Researcher: The target is a PepSY domain-containing protein from Paracoccus yeei, possibly just one domain of it: MKRILLASTLIAFGAPAFADTDPTADQVAKIDEALAAMTCEVDADNIDVENDGSFDLDDVICADGQYDIKLNADFTEKERRKE

The starting binder is a nanobody of 125 residues: QVQLQESGGGLVQAGGSLRLSCAASGGTSSIRSVGWFRQAPGKEREFVAASRLISGVTYYADSVRGRFTISRDNAKNTVYLEMNSLKPEDTAVYYCAAKGKLPPDLGPPEDYDFWGQGTQVTVSS

Where do they meet?

Modeller: At a site that mixes acidic and nonpolar side chains. Numbering runs sequentially along each chain, with no antibody scheme. In the binder's CDR1 loop, Arg32 forms a salt bridge with Asp32 on a target helix. In CDR2, Arg52 lies against target Glu41 and Ile61, pairing its charge with the glutamate, while Ile54 rests on target Ala36 and Thr39. Binder Ser55 hydrogen-bonds to target Glu41, in a loop, and binder Val57 meets target Ile61, on a strand. These structures and all effects on binding are a model's predictions, presumably reasonable but not measured.

Researcher: If the binder carried Ile54Lys, would its predicted binding get stronger?

Modeller: No, it is predicted to weaken instead. Isoleucine offers target Ala36 and Thr39 a compact nonpolar surface. With a flexible, charged lysine there, the candidate has no reliable placement on the target, perhaps because that packing is lost. The starting design remains the current lead.

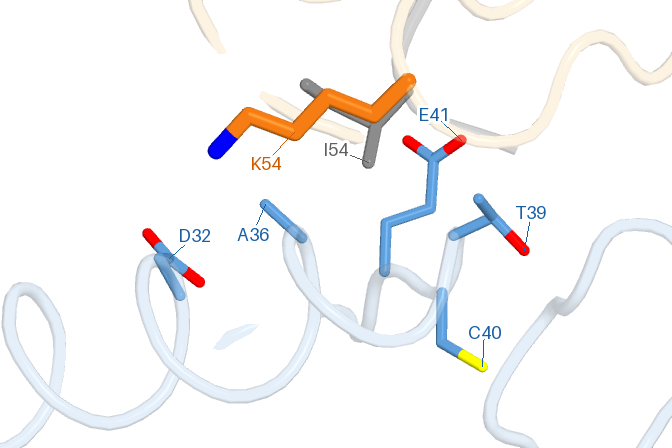
Ile54Lys laid onto the earlier pose, with the old side chain gray, the new one orange, and target residues including Asp32, Ala36 and Thr39 blue. In every panel, a dashed line is a polar contact in that particular model; the description keeps to bonds found in a majority of the models.

Researcher: Is the Arg32Gly/Ile54Arg/Ser55Pro/Pro103Val candidate expected to bind worse?

Modeller: Yes, far worse, with no dependable pose predicted. Glycine cannot keep the salt bridge to target Asp32, and proline lacks serine's hydrogen-bond donors for target Glu41. Position 54 also gains a charge, while Pro103 in CDR3 only grazes target Asp43 to begin with. No single mutation can be blamed.

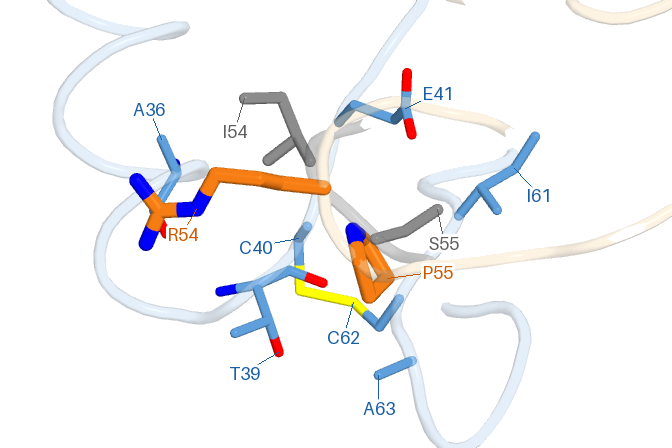
Ser55Pro and Ile54Arg laid onto the earlier pose, near target Ala36, Thr39, Glu41 and Ile61.

Researcher: What's Ser55Gly/Tyr59Trp/Lys101Ser/Pro104Leu likely to do to binding?

Modeller: Likely diminish it sharply, and the modelled placement becomes uncertain. Binder Ser55 hydrogen-bonds to target Glu41 and sits against target Ile61 and Cys62, whereas the other three positions make little or no contact. Losing the serine side chain is a plausible cause, though it is not isolated here.

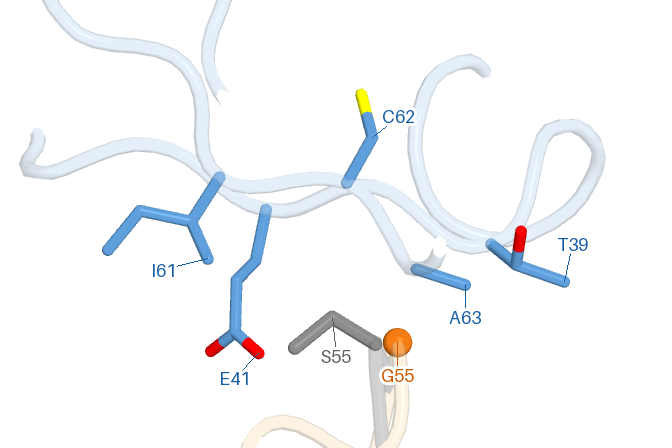
Ser55Gly laid onto the earlier pose, near target Glu41, Ile61 and Cys62.

Researcher: Gain, loss or no change from Val57Phe?

Modeller: A predicted loss. Valine fits against target Ile61, and phenylalanine gives no convincing pose. Both are hydrophobic, so the ring's size or shape may be the difficulty.

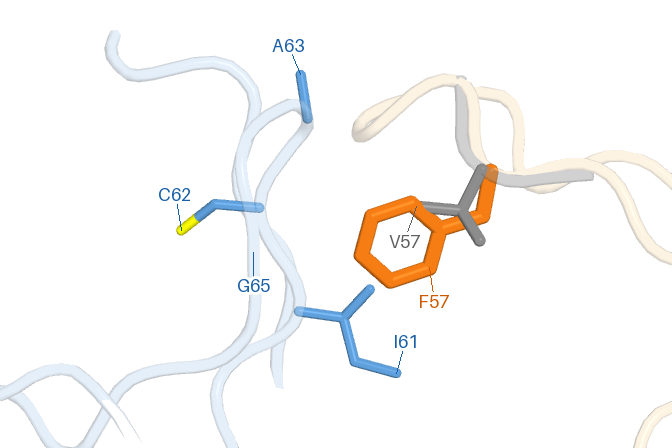
Val57Phe laid onto the earlier pose, near target Ile61, Cys62 and Ala63.

Researcher: If we introduced Ser55Asn, should we expect the binder to improve?

Modeller: No, expect a decline. Asparagine can form hydrogen bonds too, but the complex becomes poorly defined. Its larger amide may not fit where serine's small hydroxyl reaches target Glu41.

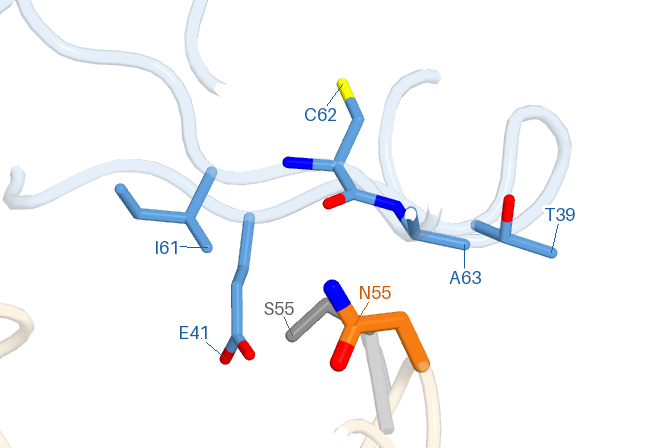
Ser55Asn with target Glu41, Ile61 and Cys62.

Researcher: Does Arg52Ile/Ile54Asn/Val57Pro/Pro104Leu leave binding unchanged?

Modeller: No, predicted binding drops steeply, and no clear pose emerges. Three CDR2 contacts change together, removing the charge that pairs with target Glu41, putting a polar group by target Ala36, and constraining the backbone beside target Ile61. Any of these could contribute. Binder Pro104 has no steady contact to lose.

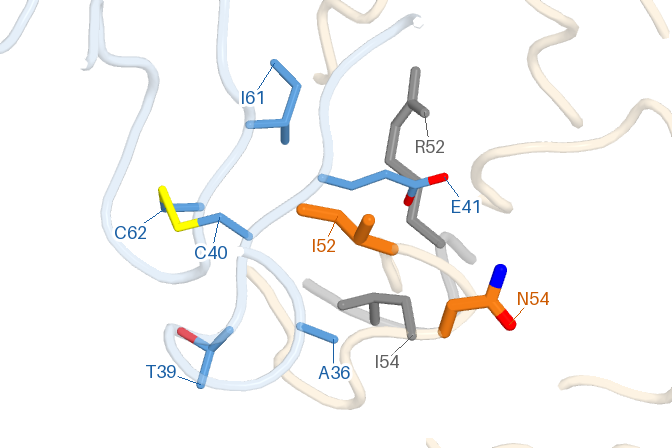
Ile54Asn and Arg52Ile with target Ala36, Thr39, Glu41 and Ile61.

Researcher: If the binder carried Arg52Met, would its predicted binding get stronger?

Modeller: No, it is expected to stay about the same. Methionine loses the salt bridge but still lies against target Glu41 and Ile61. Binder Ile54 gains a backbone hydrogen bond to target Glu41, and binder Leu102 meets target Val42. Either those contacts compensate or packing matters more than charge here. The mutation is not kept.

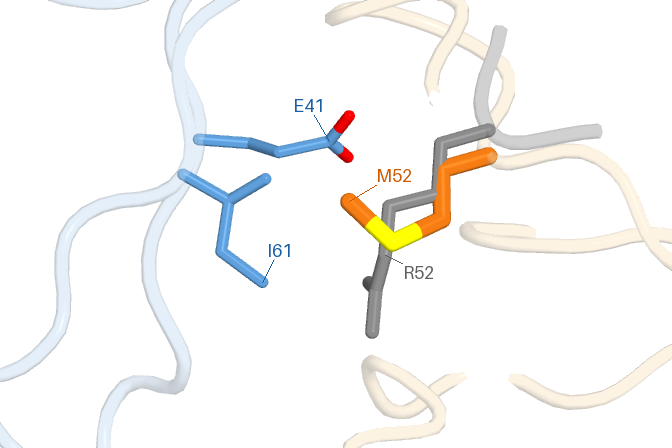
Arg52Met with target Glu41 and Ile61.

Researcher: Is the Ile54Pro candidate expected to bind worse?

Modeller: Yes, much worse, and its predicted position is unreliable. Proline is nonpolar, but its ring restricts the backbone, which may distort the part of CDR2 that meets target Ala36 and Thr39.

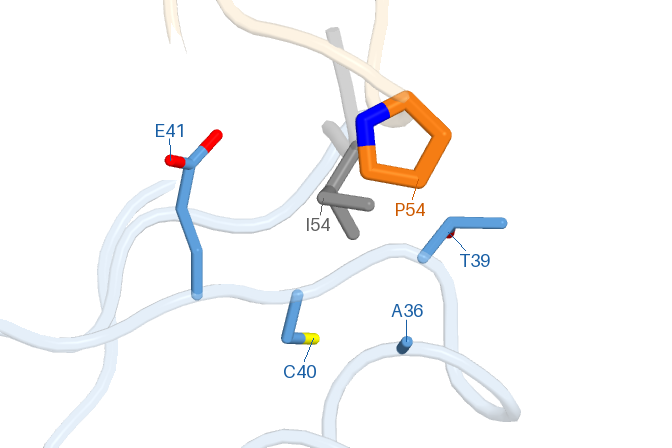
Ile54Pro laid onto the earlier pose, near target Ala36, Thr39 and Glu41.

Researcher: What's Val57Ser/Lys99Gly/Gly100Ala/Lys101Arg likely to do to binding?

Modeller: Likely diminish it, with no settled pose in the prediction. Serine offers target Ile61 less nonpolar surface than valine. Among the three CDR3 residues, only Lys101 even brushes the target, at its Asp32, but moving a glycine could reshape the loop. The effects cannot be separated.

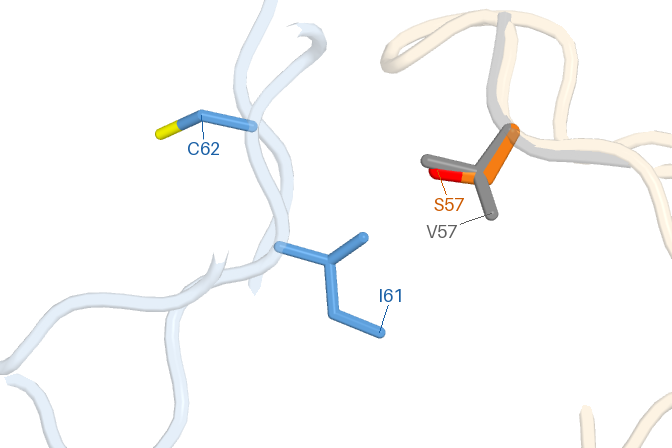
Val57Ser laid onto the earlier pose, near target Ile61 and Cys62.

Researcher: Gain, loss or no change from Ser29Phe/Ile54Lys/Val57Ile/Pro103Ile?

Modeller: A large predicted gain, and this candidate becomes the current lead. The pose shifts. Binder position 54 leaves target Ala36 and Thr39, and its lysine lies along target Asp32 and Glu41, forming a salt bridge with the aspartate. Binder Ile57, slightly larger than valine, covers target Thr39, Cys62 and Ala63 as well as Ile61. Binder Ser55 trades target Ile61 and Cys62 for Cys40, and binder Leu102 gains target Val42 and Asp43.

Binder Phe29 has no steady contact, and Ile103 only skims target Ile61. Since Ile54Lys alone is unfavorable, the lysine apparently needs one or more of the accompanying mutations.

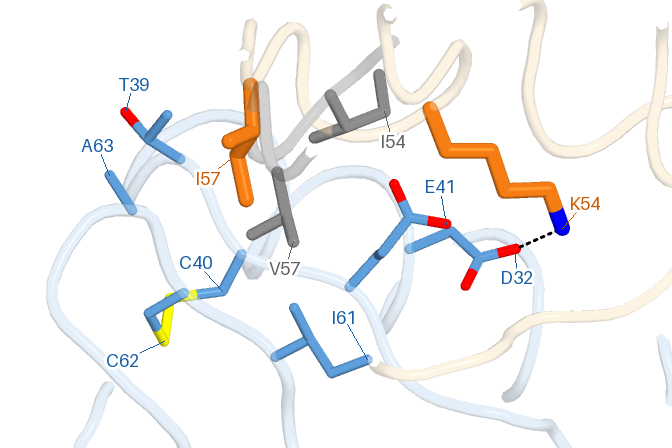
Ile54Lys and Val57Ile with target Asp32, Thr39, Glu41, Ile61 and Ala63.

Researcher: If we introduced Arg52Asn into this lead, should we expect an improvement?

Modeller: No, expect a steep decline. In the current lead, arginine stretches across target Glu41 and Ile61 without a salt bridge, and asparagine leaves the placement in doubt. Given methionine's tolerance in the starting design, this position probably needs a long side chain with nonpolar surface.

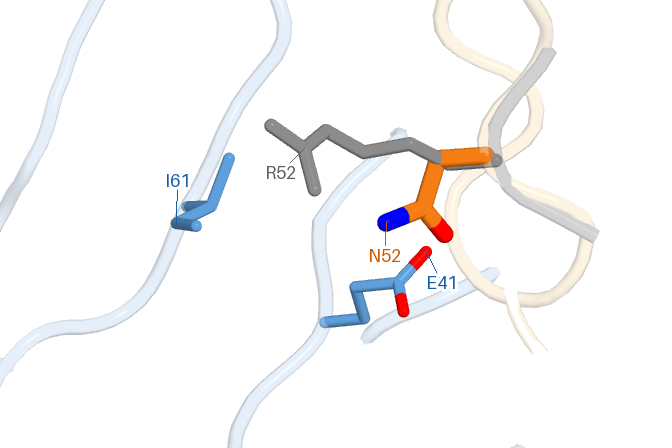
Arg52Asn laid onto the earlier pose, near target Glu41 and Ile61.

Researcher: Does Lys54Ile leave binding unchanged?

Modeller: No, predicted binding goes far down. Isoleucine still touches target Asp32 and Glu41 and adds a backbone hydrogen bond to the latter, but it cannot form a salt bridge. Binder Arg32 now pairs with target Asp32, and binder Lys101 with target Asp45, without making up the loss. Binder Arg52 also slips off target Glu41, and binder Ile57 off target Ile61. The lysine may therefore help seat its neighbors as well as supply a charge.

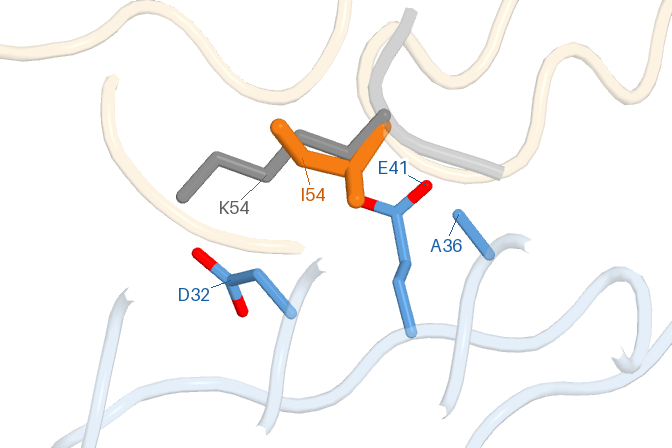
Lys54Ile with target Asp32, Ala36 and Glu41.

Researcher: If the binder carried Leu53Ile, would its predicted binding get stronger?

Modeller: No, modelled binding stays about the same. Either isomer at this CDR2 position makes only glancing contact with target Glu41, so moving the branch point presumably matters little. The current lead keeps leucine.

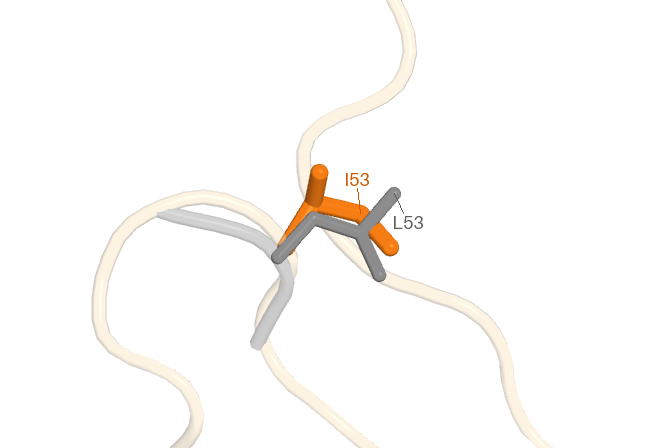
Leu53Ile, with no target residue close enough to draw.

Researcher: Is the Lys54Val candidate expected to bind worse?

Modeller: Yes, far worse by prediction. Like isoleucine, valine stays against target Asp32 and Glu41 and gains a backbone hydrogen bond, while binder Arg32 takes over the salt bridge. Binder Ile57 again loses target Ile61. A smaller branched residue is no remedy, which points to lysine's charge and reach.

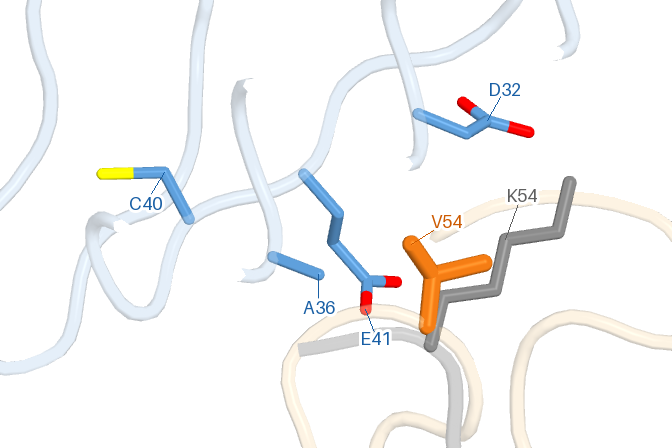
Lys54Val with target Asp32, Ala36, Cys40 and Glu41.

Researcher: What's Phe29Ser/Lys54Ile/Ile57Thr/Glu110Gly likely to do to binding?

Modeller: It is predicted to diminish it greatly. The lysine's bridge to target Asp32 disappears, and the smaller, more polar Thr57 keeps only a faint touch on target Thr39. Binder Arg52 and Ser55 both lose packing against target Glu41, while binder positions 29 and 110 have no steady contact either way. Lys54Ile is very costly alone, so threonine's share is unclear.

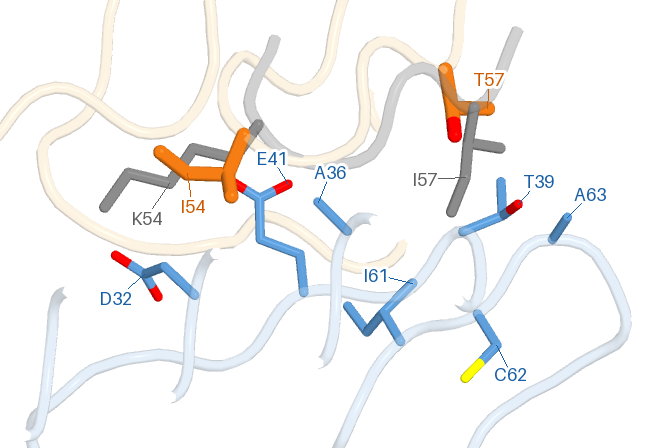
Lys54Ile and Ile57Thr with target Asp32, Thr39, Glu41 and Ile61.

Researcher: Gain, loss or no change from Leu53Ser/Ile57Ser/Tyr59Arg/Leu102Phe?

Modeller: A large predicted loss, without a trustworthy pose. Binder Leu102 nestles against target Glu41, Val42, Asp43 and Ile61, where a rigid ring may fit poorly. Serine at binder position 57 also removes much of its nonpolar surface. Those are likelier causes than the marginal contacts at 53 and 59, but none is isolated.

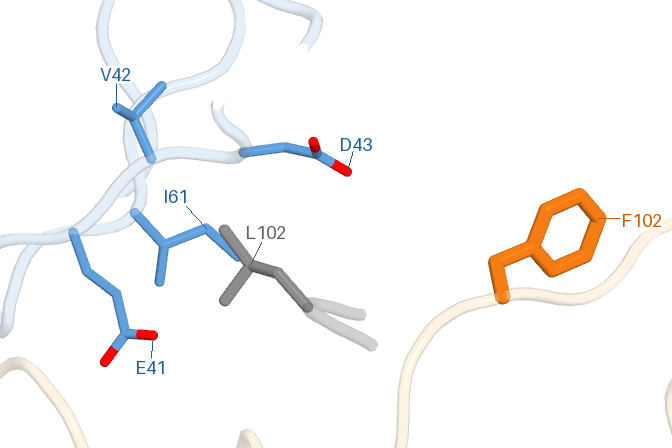
Leu102Phe laid onto the earlier pose, near target Glu41, Val42, Asp43 and Ile61.

Researcher: If we introduced Phe29Ser/Ile31Leu/Lys54Ile/Pro104Leu, should we expect the binder to improve?

Modeller: No, expect a large decline. The pose moves, and binder Ile54 retains only packing against target Asp32. Binder Arg32 switches its salt bridge from target Glu41 to target Asp32, while binder Arg52 pairs with that glutamate but leaves target Ile61. The other mutated positions touch lightly at most, so losing the lysine could be explanation enough.

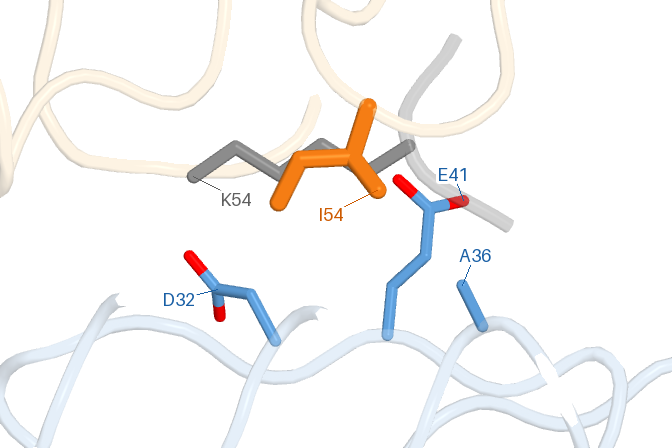
Lys54Ile with target Asp32, Ala36 and Glu41.

Researcher: Does Arg32Phe/Arg52Tyr/Lys54Met/Pro104Val leave binding unchanged?

Modeller: No, computed binding falls sharply and the arrangement becomes uncertain. In the current lead, Arg32 pairs with target Glu41 and hydrogen-bonds to the backbone of target Val42, which phenylalanine's side chain cannot do. Binder Arg52 and Lys54 lose their charges too, while Pro104 is peripheral. Stripping positive charge from beside an acidic surface plausibly hurts, as might the added rings.

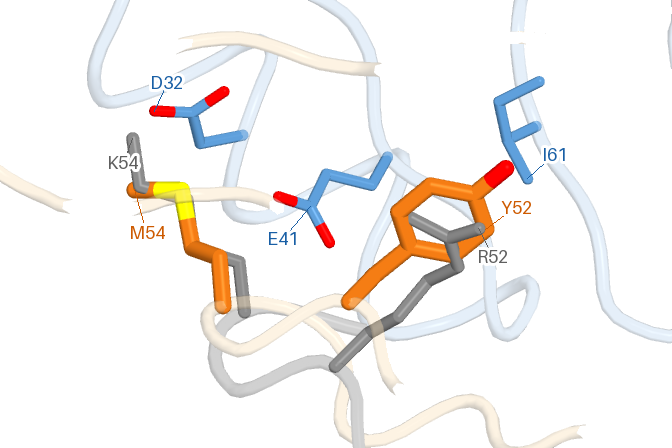
Lys54Met and Arg52Tyr with target Asp32, Glu41 and Ile61.

Researcher: If the binder carried Lys99Ile, would its predicted binding get stronger?

Modeller: Yes, it is predicted to strengthen, and this candidate becomes the current lead. Neither side chain at this CDR3 position steadily touches the target, so the contacts do not explain the gain. An effect on the loop's shape is one possibility.

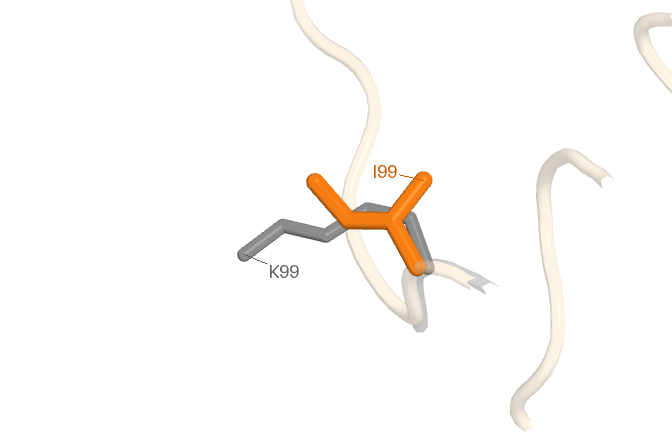
Lys99Ile, with no target residue close enough to draw.

Researcher: Which design comes out best overall?

Modeller: The one carrying Ser29Phe/Ile54Lys/Val57Ile/Lys99Ile/Pro103Ile. Its interface is modelled with confidence, and it is predicted to bind far better than the start. Its sequence is: QVQLQESGGGLVQAGGSLRLSCAASGGTFSIRSVGWFRQAPGKEREFVAASRLKSGITYYADSVRGRFTISRDNAKNTVYLEMNSLKPEDTAVYYCAAIGKLIPDLGPPEDYDFWGQGTQVTVSS

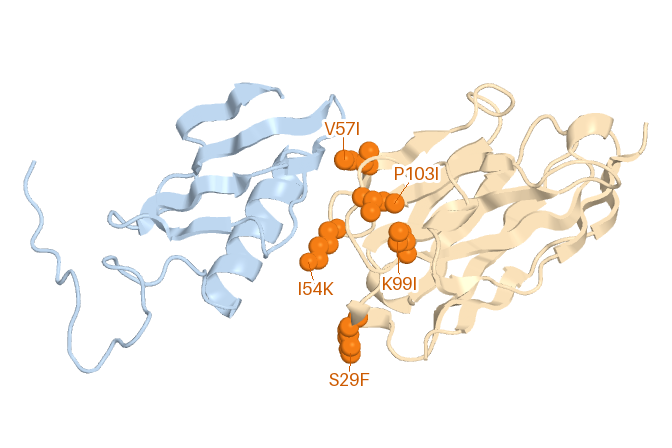
The whole final complex, with the target pale blue, the binder pale orange, and side chains that differ from the start as orange spheres.

Researcher: What does this target want from a binder?

Modeller: The predictions favor well-placed positive charges beside snug aliphatic packing. Binder Lys54 pairs with target Asp32, and binder Arg32 with target Glu41, which also takes hydrogen bonds from the binder's small Ser55. Binder position 52 suits a long side chain across target Glu41 and Ile61. Binder Ile57 covers target Thr39 and Ile61 through Ala63, and binder Leu102 covers target Glu41 through Asp43 and Ile61. Isoleucine is favored at binder position 99, apparently indirectly.

Lys54 is favored only in the company of other mutations, and once it is established, branched nonpolar replacements are costly. The predictions also argue against asparagine at binder positions 52 or 55, proline at 54 and phenylalanine at 57, at least in the designs where each appears.